The target was protein ORFi of Escherichia coli retron Ec67: MSTSKYPSEIKINPNKGGKAAIERLVEAYGFTTRQALADHLEVSKSTLANRYLRDTFPADWIIQCALETGTSLKWLTTGQGLKQSSLTVATEELPKFRLTAGKMIEDGSYVFDSSFLPANLSSPIVIQDGLVTYICDQKFSEVLDGHWLINIDGTYSIRKITKLPKGMIKITTTENSFECAFSDIEVVACIRSTIVSN

The starting binder was a nanobody (VHH): EVQLVESGGGVVQPGGSLRLSCAASGFTIDDYYMYWYRQAAGIERELIASIFSESLILYVDSVKGRFTISRDNSENTMYLQMNSLRAEDTGLYYCATRPYPSGRGLAVWGQGTLVTVSS

Modelled complex:
Amino acid sequence: MSTSKYPSEIKINPNKGGKAAIERLVEAYGFTTRQALADHLEVSKSTLANRYLRDTFPADWIIQCALETGTSLKWLTTGQGLKQSSLTVATEELPKFRLTAGKMIEDGSYVFDSSFLPANLSSPIVIQDGLVTYICDQKFSEVLDGHWLINIDGTYSIRKITKLPKGMIKITTTENSFECAFSDIEVVACIRSTIVSN
Amino acid sequence: EVQLVESGGGVVQPGGSLRLSCAASGFTIDDYYMYWYRQAAGIERELIASIFSESLILYVDSVKGRFTISRDNSENTMYLQMNSLRAEDTGLYYCATRPYPSGRGLAVWGQGTLVTVSS
Repeated sequence: MSTSKYPSEIKINPNKGGKAAIERLVEAYGFTTRQALADHLEVSKSTLANRYLRDTFPADWIIQCALETGTSLKWLTTGQGLKQSSLTVATEELPKFRLTAGKMIEDGSYVFDSSFLPANLSSPIVIQDGLVTYICDQKFSEVLDGHWLINIDGTYSIRKITKLPKGMIKITTTENSFECAFSDIEVVACIRSTIVSN
Repeated sequence: EVQLVESGGGVVQPGGSLRLSCAASGFTIDDYYMYWYRQAAGIERELIASIFSESLILYVDSVKGRFTISRDNSENTMYLQMNSLRAEDTGLYYCATRPYPSGRGLAVWGQGTLVTVSS
């Protein structure tokens, strides 16, 4: 029976792994030679060669490279996982609002991995309404049936809209529905994703 | 090369009005979220107004109903119309933007324009 004190335990041996780590440093900076690495790090070629030949783990150079290039510290240290810096998927920082009693209150931002977000967002915002989080886009070409952030006389809400003939719409609330002219409301954003906390 | 330049500040009596301008260069303002901040002496900058789209413009309570943010895309300029000015509105006013969709881009700030409300 084996237990870990920490979710990911790592043991670094200062006298092992230096050759492979130095090769990863050369790759992470986009160099083709160890001499270029030595020049960048401002160390003598003999200092680098000695660490390479003796397999001395270059913790100082790994820290510098990770900070300078954004390359994964795990990959630089162990060779495992994704390299990241040359293939880094950008995160997206979206403005966040709390929707409370019909008021939109600016509430900082959310940072997302880009792969989580819907495709083709143009002007996105995030709305927290109780336990529900919405990713919305303020840019849309046509109001179709679906869920929308709307403004009625200064009151913001997320509602289901159903198109009706002659410029009319049906707005569905939690308890009932009503009809109005499309011109009676302001459509602020379309709902692109809904995230429910249970 | 991306720049914001504020103008329109000055000295005004309480109850008066000013219109601030924020001229942008190096980018097109209609693609960006834009902000107005102010800073009174000895206090951190505070956000006072934001424009995310023509349908989503937000103000802090202390300026709501008195200040109006707008954009003129043909002039690449954002405005802040300030009415019913009070002594507590005195401060250095900045405009700012953040590039989208790159959420990790640096905020771009103007140099500020001074508004003094005094009798």

The site consisted mostly of target strands, where nonpolar residues such as Pro95, Phe97 and Met104 lay among the acidic Glu92, Glu93, Glu106 and Glu186. Target loops added Leu121, Ser122, Ser123 and Gln138. Residues are numbered sequentially along each chain, not by an antibody scheme.

All structures and effects on binding described here came from prediction, not from experiment. Each mutant carried substitutions in the binder's complementarity-determining regions (CDRs) and was built on, and compared with, the running best. At first this was the starting design, which could not be placed reliably on the target.

## Mutant 1: p.Arg104Asn

Arg104 in CDR3, which had no assignable partner, became a shorter, neutral asparagine. The substitution was predicted to be tolerated but brought no gain and was not kept. The binder's placement remained uncertain.

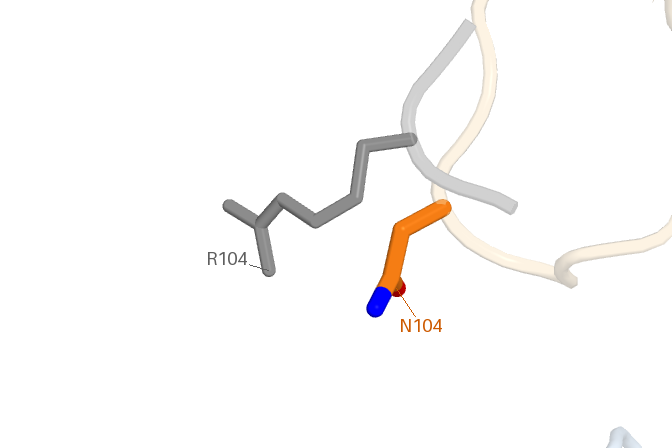
Close-up of p.Arg104Asn with the old binder overlaid on the new pose, the old side chain gray and the new orange; target residues, blue elsewhere, are too distant to appear. Here and below, any dashes link polar atoms that lie close in one sampled model; some don't hold up in repeat predictions, and the text doesn't count them.

## Mutant 2: p.Tyr33Trp

Tryptophan enlarged the aromatic side chain at CDR1 Tyr33, whose contacts were unknown. The mutant came out level in the prediction and was set aside. A larger ring alone did not settle the pose.

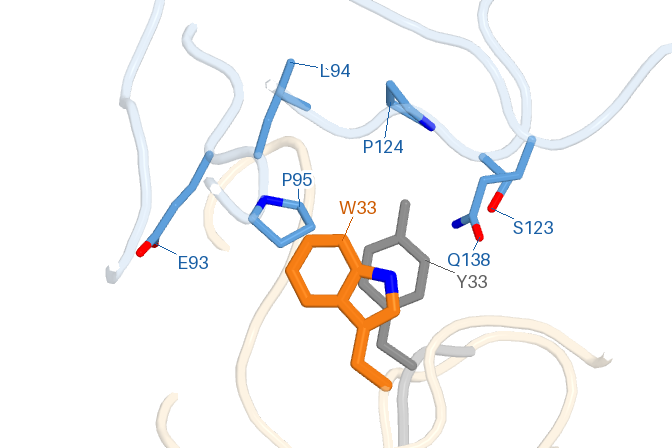
The p.Tyr33Trp substitution among target Glu93, Leu94, Pro95, Ser123, Pro124 and Gln138.

## Mutant 3: p.Ser53Thr

Ser53 in CDR2, also without defined contacts, became threonine, which retained the hydroxyl and added a methyl group. This was predicted to be damaging. The position may have favored a small residue, although no dependable pose supported that inference.

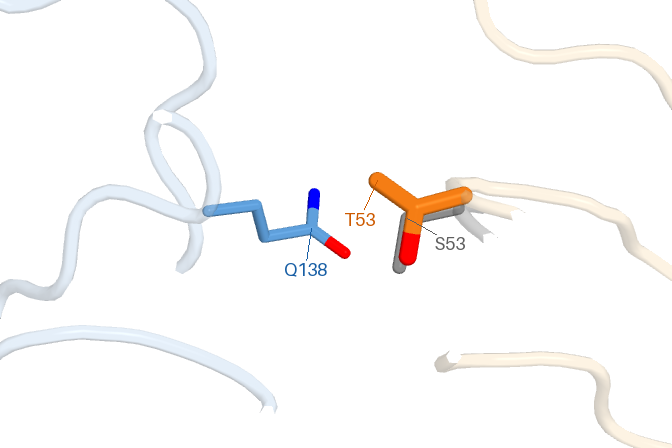
The p.Ser53Thr substitution beside target Gln138.

## Mutant 4: p.Ser55Trp

A bulky tryptophan replaced CDR2 Ser55, whose partners were undetermined. The modelled interface deteriorated, with no trustworthy contacts to show why.

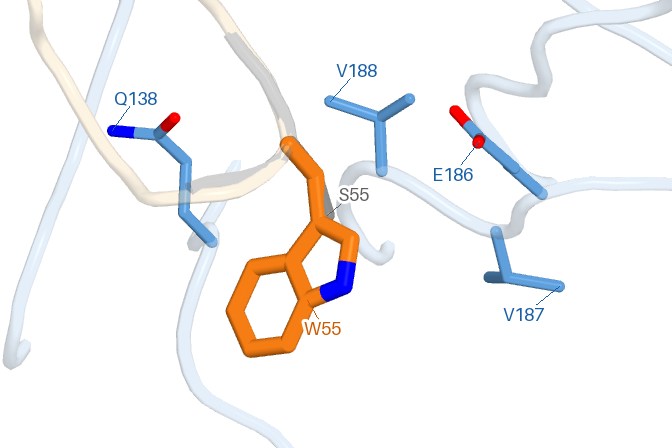
The p.Ser55Trp substitution with target Gln138, Glu186, Val187 and Val188.

## Mutant 5: p.Ser50Ala/p.Ser55Tyr/p.Tyr100Phe

CDR2 Ser50 and CDR3 Tyr100 each lost a hydroxyl, while Ser55 acquired an aromatic ring; none had established contacts. The combination came out behind in the prediction. Its pose was unresolved, and no single substitution could be blamed.

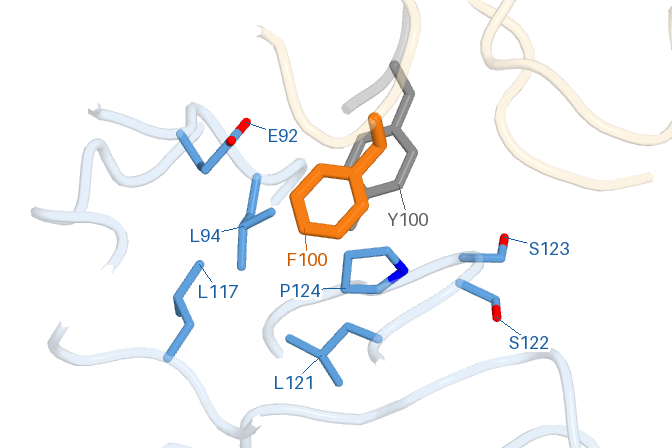
The p.Tyr100Phe substitution with nearby target residues, including Leu94, Ser122, Ser123 and Pro124.

## Mutant 6: p.Ser50Arg/p.Phe52Gln/p.Tyr100Asn

Arginine replaced Ser50, and polar amides replaced the rings of CDR2 Phe52 and CDR3 Tyr100, all positions without known partners. Together they were predicted to destabilize the complex. Lost aromatic surface or the added charge may have contributed, but the placement was too uncertain to tell.

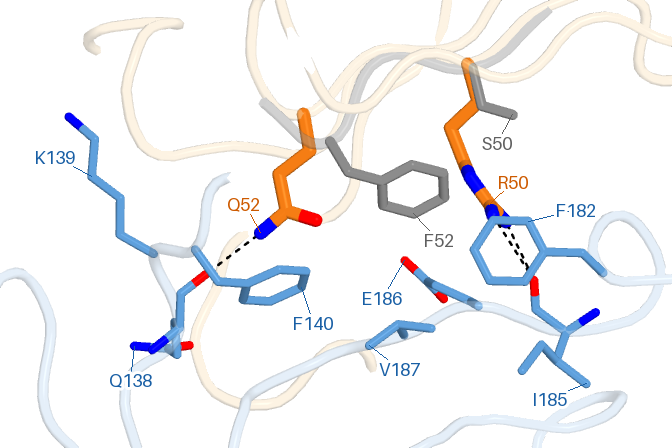
The p.Phe52Gln and p.Ser50Arg substitutions, with the old binder overlaid on the new pose, near target residues including Gln138, Phe140 and Glu186.

## Mutant 7: p.Tyr100His

Tyr100, still without assigned contacts, was changed alone to the smaller histidine. The prediction was essentially unchanged, and no clear binding mode emerged.

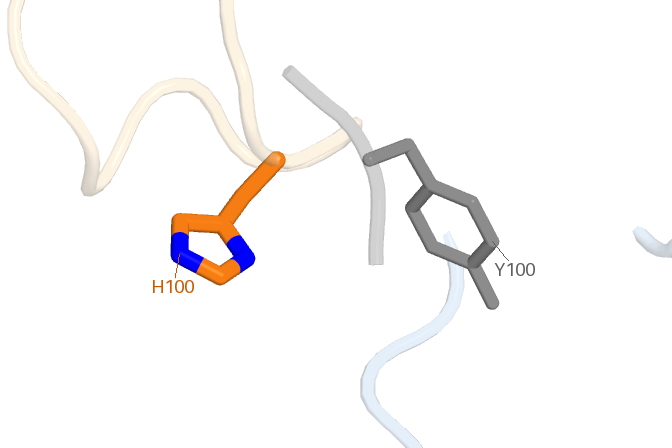
The p.Tyr100His substitution, with the old binder overlaid on the new pose and no target residue near enough to draw.

## Mutant 8: p.Arg104His

Histidine, mostly uncharged at neutral pH, replaced Arg104, whose neighbors remained undefined. Like asparagine, it was predicted to be tolerated without benefit. The pose stayed unsettled, suggesting that this charge was not the main obstacle.

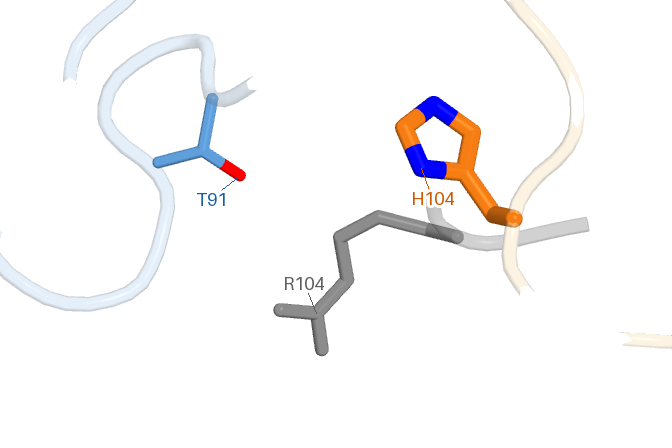
The p.Arg104His substitution beside target Thr91.

## Mutant 9: p.Ser55Ile

Ser55, with no known partner, became a branched, nonpolar isoleucine. The mutant fell behind in the prediction and yielded no reliable contacts. Taken with the tryptophan and tyrosine mutants, it suggested that hydrophobic bulk suited this position poorly.

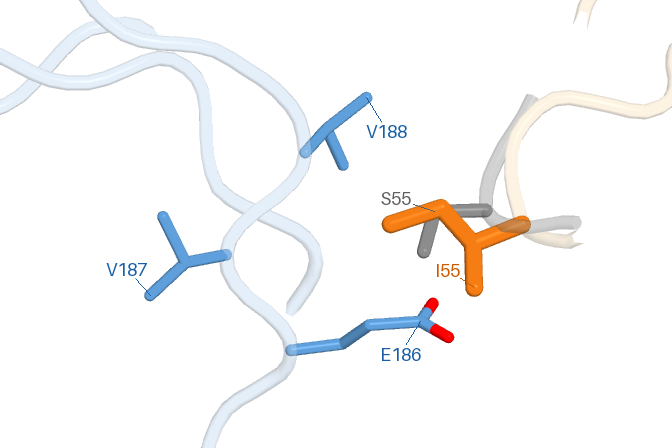
The p.Ser55Ile substitution with target Glu186, Val187 and Val188.

## Mutant 10: p.Ser53Arg

A long, cationic arginine replaced Ser53, whose surroundings were still uncertain. The substitution was predicted to destabilize the complex. No contacts explained this, but two very different replacements had now lost ground, hinting at a preference for serine.

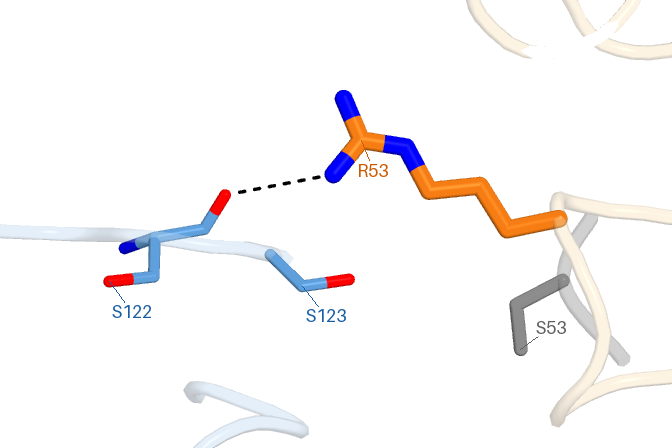
The p.Ser53Arg substitution near target Ser122 and Ser123, with the old binder overlaid on the new pose.

## Mutant 11: p.Tyr33Gln/p.Phe52Gln/p.Pro101Lys

Glutamines replaced Tyr33 and Phe52, and lysine replaced CDR3 Pro101; none had assignable contacts. The net effect was predicted to be neutral. Placement remained doubtful, and the starting design was still the running best.

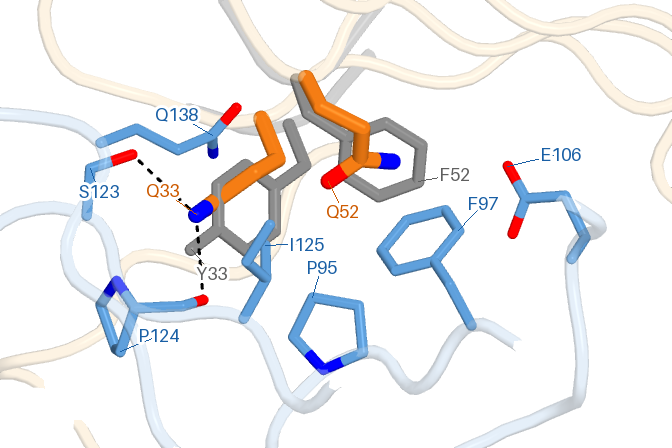
The p.Phe52Gln and p.Tyr33Gln substitutions with target residues including Pro95, Phe97, Glu106, Ser123 and Gln138.

## Mutant 12: p.Phe52Tyr/p.Pro101Val

Phe52 gained a hydroxyl, and the conformationally restricted Pro101 became valine. Neither old residue had defined partners. The modelled interface improved greatly, and this mutant became the running best.

The binder now had a well-defined pose. Its Tyr52 lay against target Pro95, Phe97 and Glu106, hydrogen-bonding to Glu106 and, through its own backbone, to target Gln138. Binder Val101 rested on target Pro124. Tyrosine plausibly suited this patch because its ring covered nonpolar surface while its hydroxyl could satisfy a carboxylate. Valine may also have let CDR3 adopt a better shape, but the two contributions could not be separated.

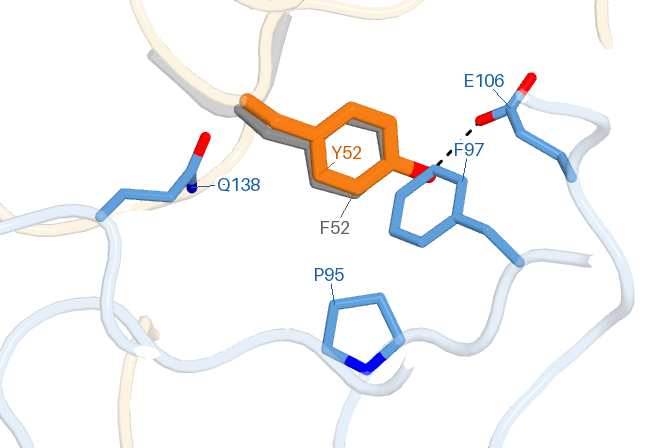
The p.Phe52Tyr substitution with target Pro95, Phe97, Glu106 and Gln138.

## Mutant 13: p.Ser55Arg/p.Leu58Phe/p.Tyr100Lys

Arginine, phenylalanine and lysine replaced Ser55, CDR2 Leu58 and Tyr100, respectively. In the running best, Ser55 had hydrogen-bonded to target Glu186 and touched both it and Val188. Leu58 had contacted target Phe97 and Glu106, and Tyr100 had leaned on target Ser122 and Ser123. The mutant came out ahead in the prediction, and all three substitutions were carried forward.

Arg55 lay against target Glu186 and hydrogen-bonded to the backbone of target Val187. Phe58 kept leucine's partners and also reached target Met104. Lys100 touched and hydrogen-bonded to target Ser123. Nearby, binder Tyr33 exchanged a hydrogen bond to target Ser123 for one to Gln138, while settling against Ser123.

Unlike the bulky residues tried earlier at position 55, arginine offered hydrogen-bond donors and a positive charge beside an acidic residue. This may have helped, as may the broader ring at 58, but no substitution was isolated and the parent sequence had also changed.

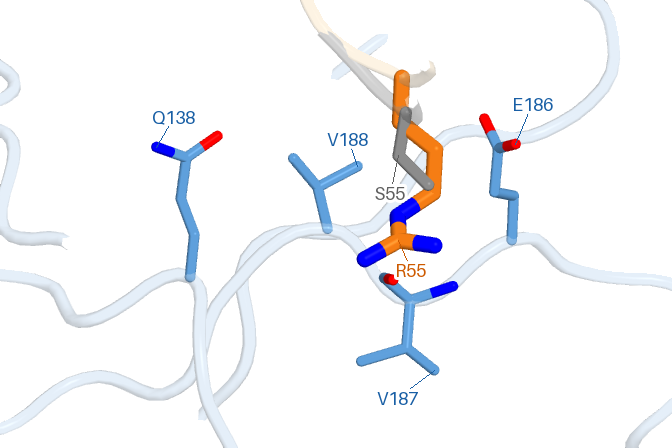
The p.Ser55Arg substitution with target Gln138, Glu186, Val187 and Val188.

## Mutant 14: p.Ser102Asn

Asparagine replaced CDR3 Ser102, which had hydrogen-bonded to target Glu92 through both backbone and side chain. The substitution was predicted to be slightly advantageous and was retained.

Asn102 kept only the backbone bond, but its neighbors' contacts shifted. Binder Val101 reached target Ser122, Arg104 hydrogen-bonded to target Thr91, and the Gly105 backbone bonded to target Glu93. Binder Arg98 lost its contact with target Pro95 and its hydrogen bond to target Ser109. The small gain therefore probably reflected an adjustment of the whole loop.

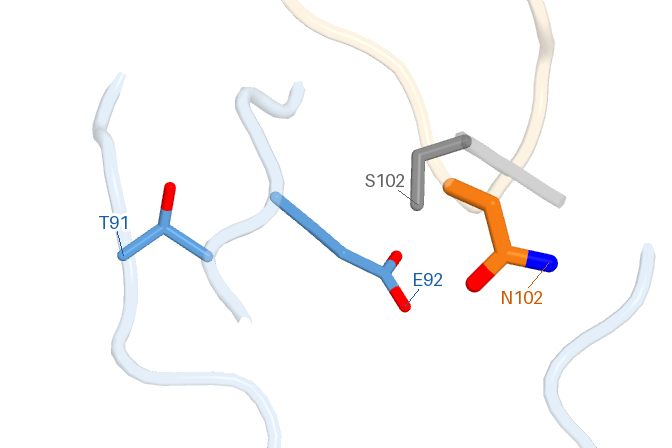
The p.Ser102Asn substitution beside target Thr91 and Glu92.

## The final design and the target's preferences

Mutant 14 was the best design overall: EVQLVESGGGVVQPGGSLRLSCAASGFTIDDYYMYWYRQAAGIERELIASIYSERLIFYVDSVKGRFTISRDNSENTMYLQMNSLRAEDTGLYYCATRPKVNGRGLAVWGQGTLVTVSS

It carried p.Phe52Tyr/p.Ser55Arg/p.Leu58Phe/p.Tyr100Lys/p.Pro101Val/p.Ser102Asn and came out far ahead of the start in the prediction, with a confidently modelled interface.

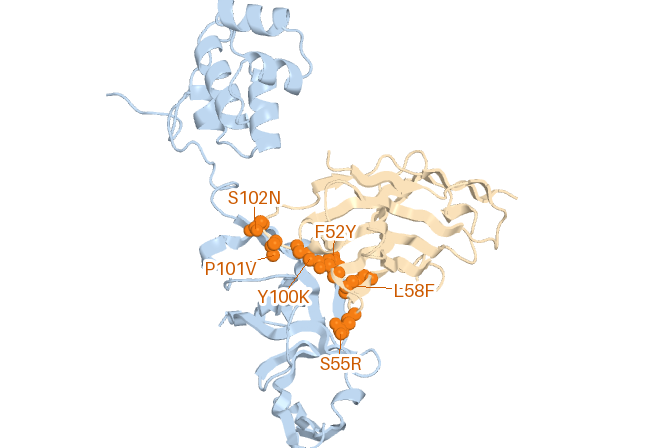
The final complex, with the target pale blue, the binder pale orange and the substituted side chains as orange spheres.

The predictions favored aromatic and nonpolar CDR2 residues around target Phe97: Tyr52, which also hydrogen-bonded to target Glu106, together with Leu56 and Phe58, which also covered target Met104. Polar binder residues bordered this patch. Ser50 bonded to target Glu106, Ser53 and Tyr33 to target Gln138, and Tyr33 additionally to the backbone of target Ser123 and Pro124. Arg55 finally lay against target Glu186 and Val188, its backbone bonded to target Tyr156.

In CDR3, the favored design placed a compact, nonpolar Val101 against target Leu121, Ser122 and Pro124, a salt bridge between Arg98 and target Glu93, and a hydrogen-bond donor, Lys100, at target Ser123. The backbone of binder residues 102, 103 and 105 engaged target Glu92 and Glu93.

The largest predicted gain came from introducing Tyr52 and Val101 together. The changes to avoid, at least as computed in the starting sequence, were enlarging Ser53, placing hydrophobic bulk at position 55, and the two combinations that replaced Ser50.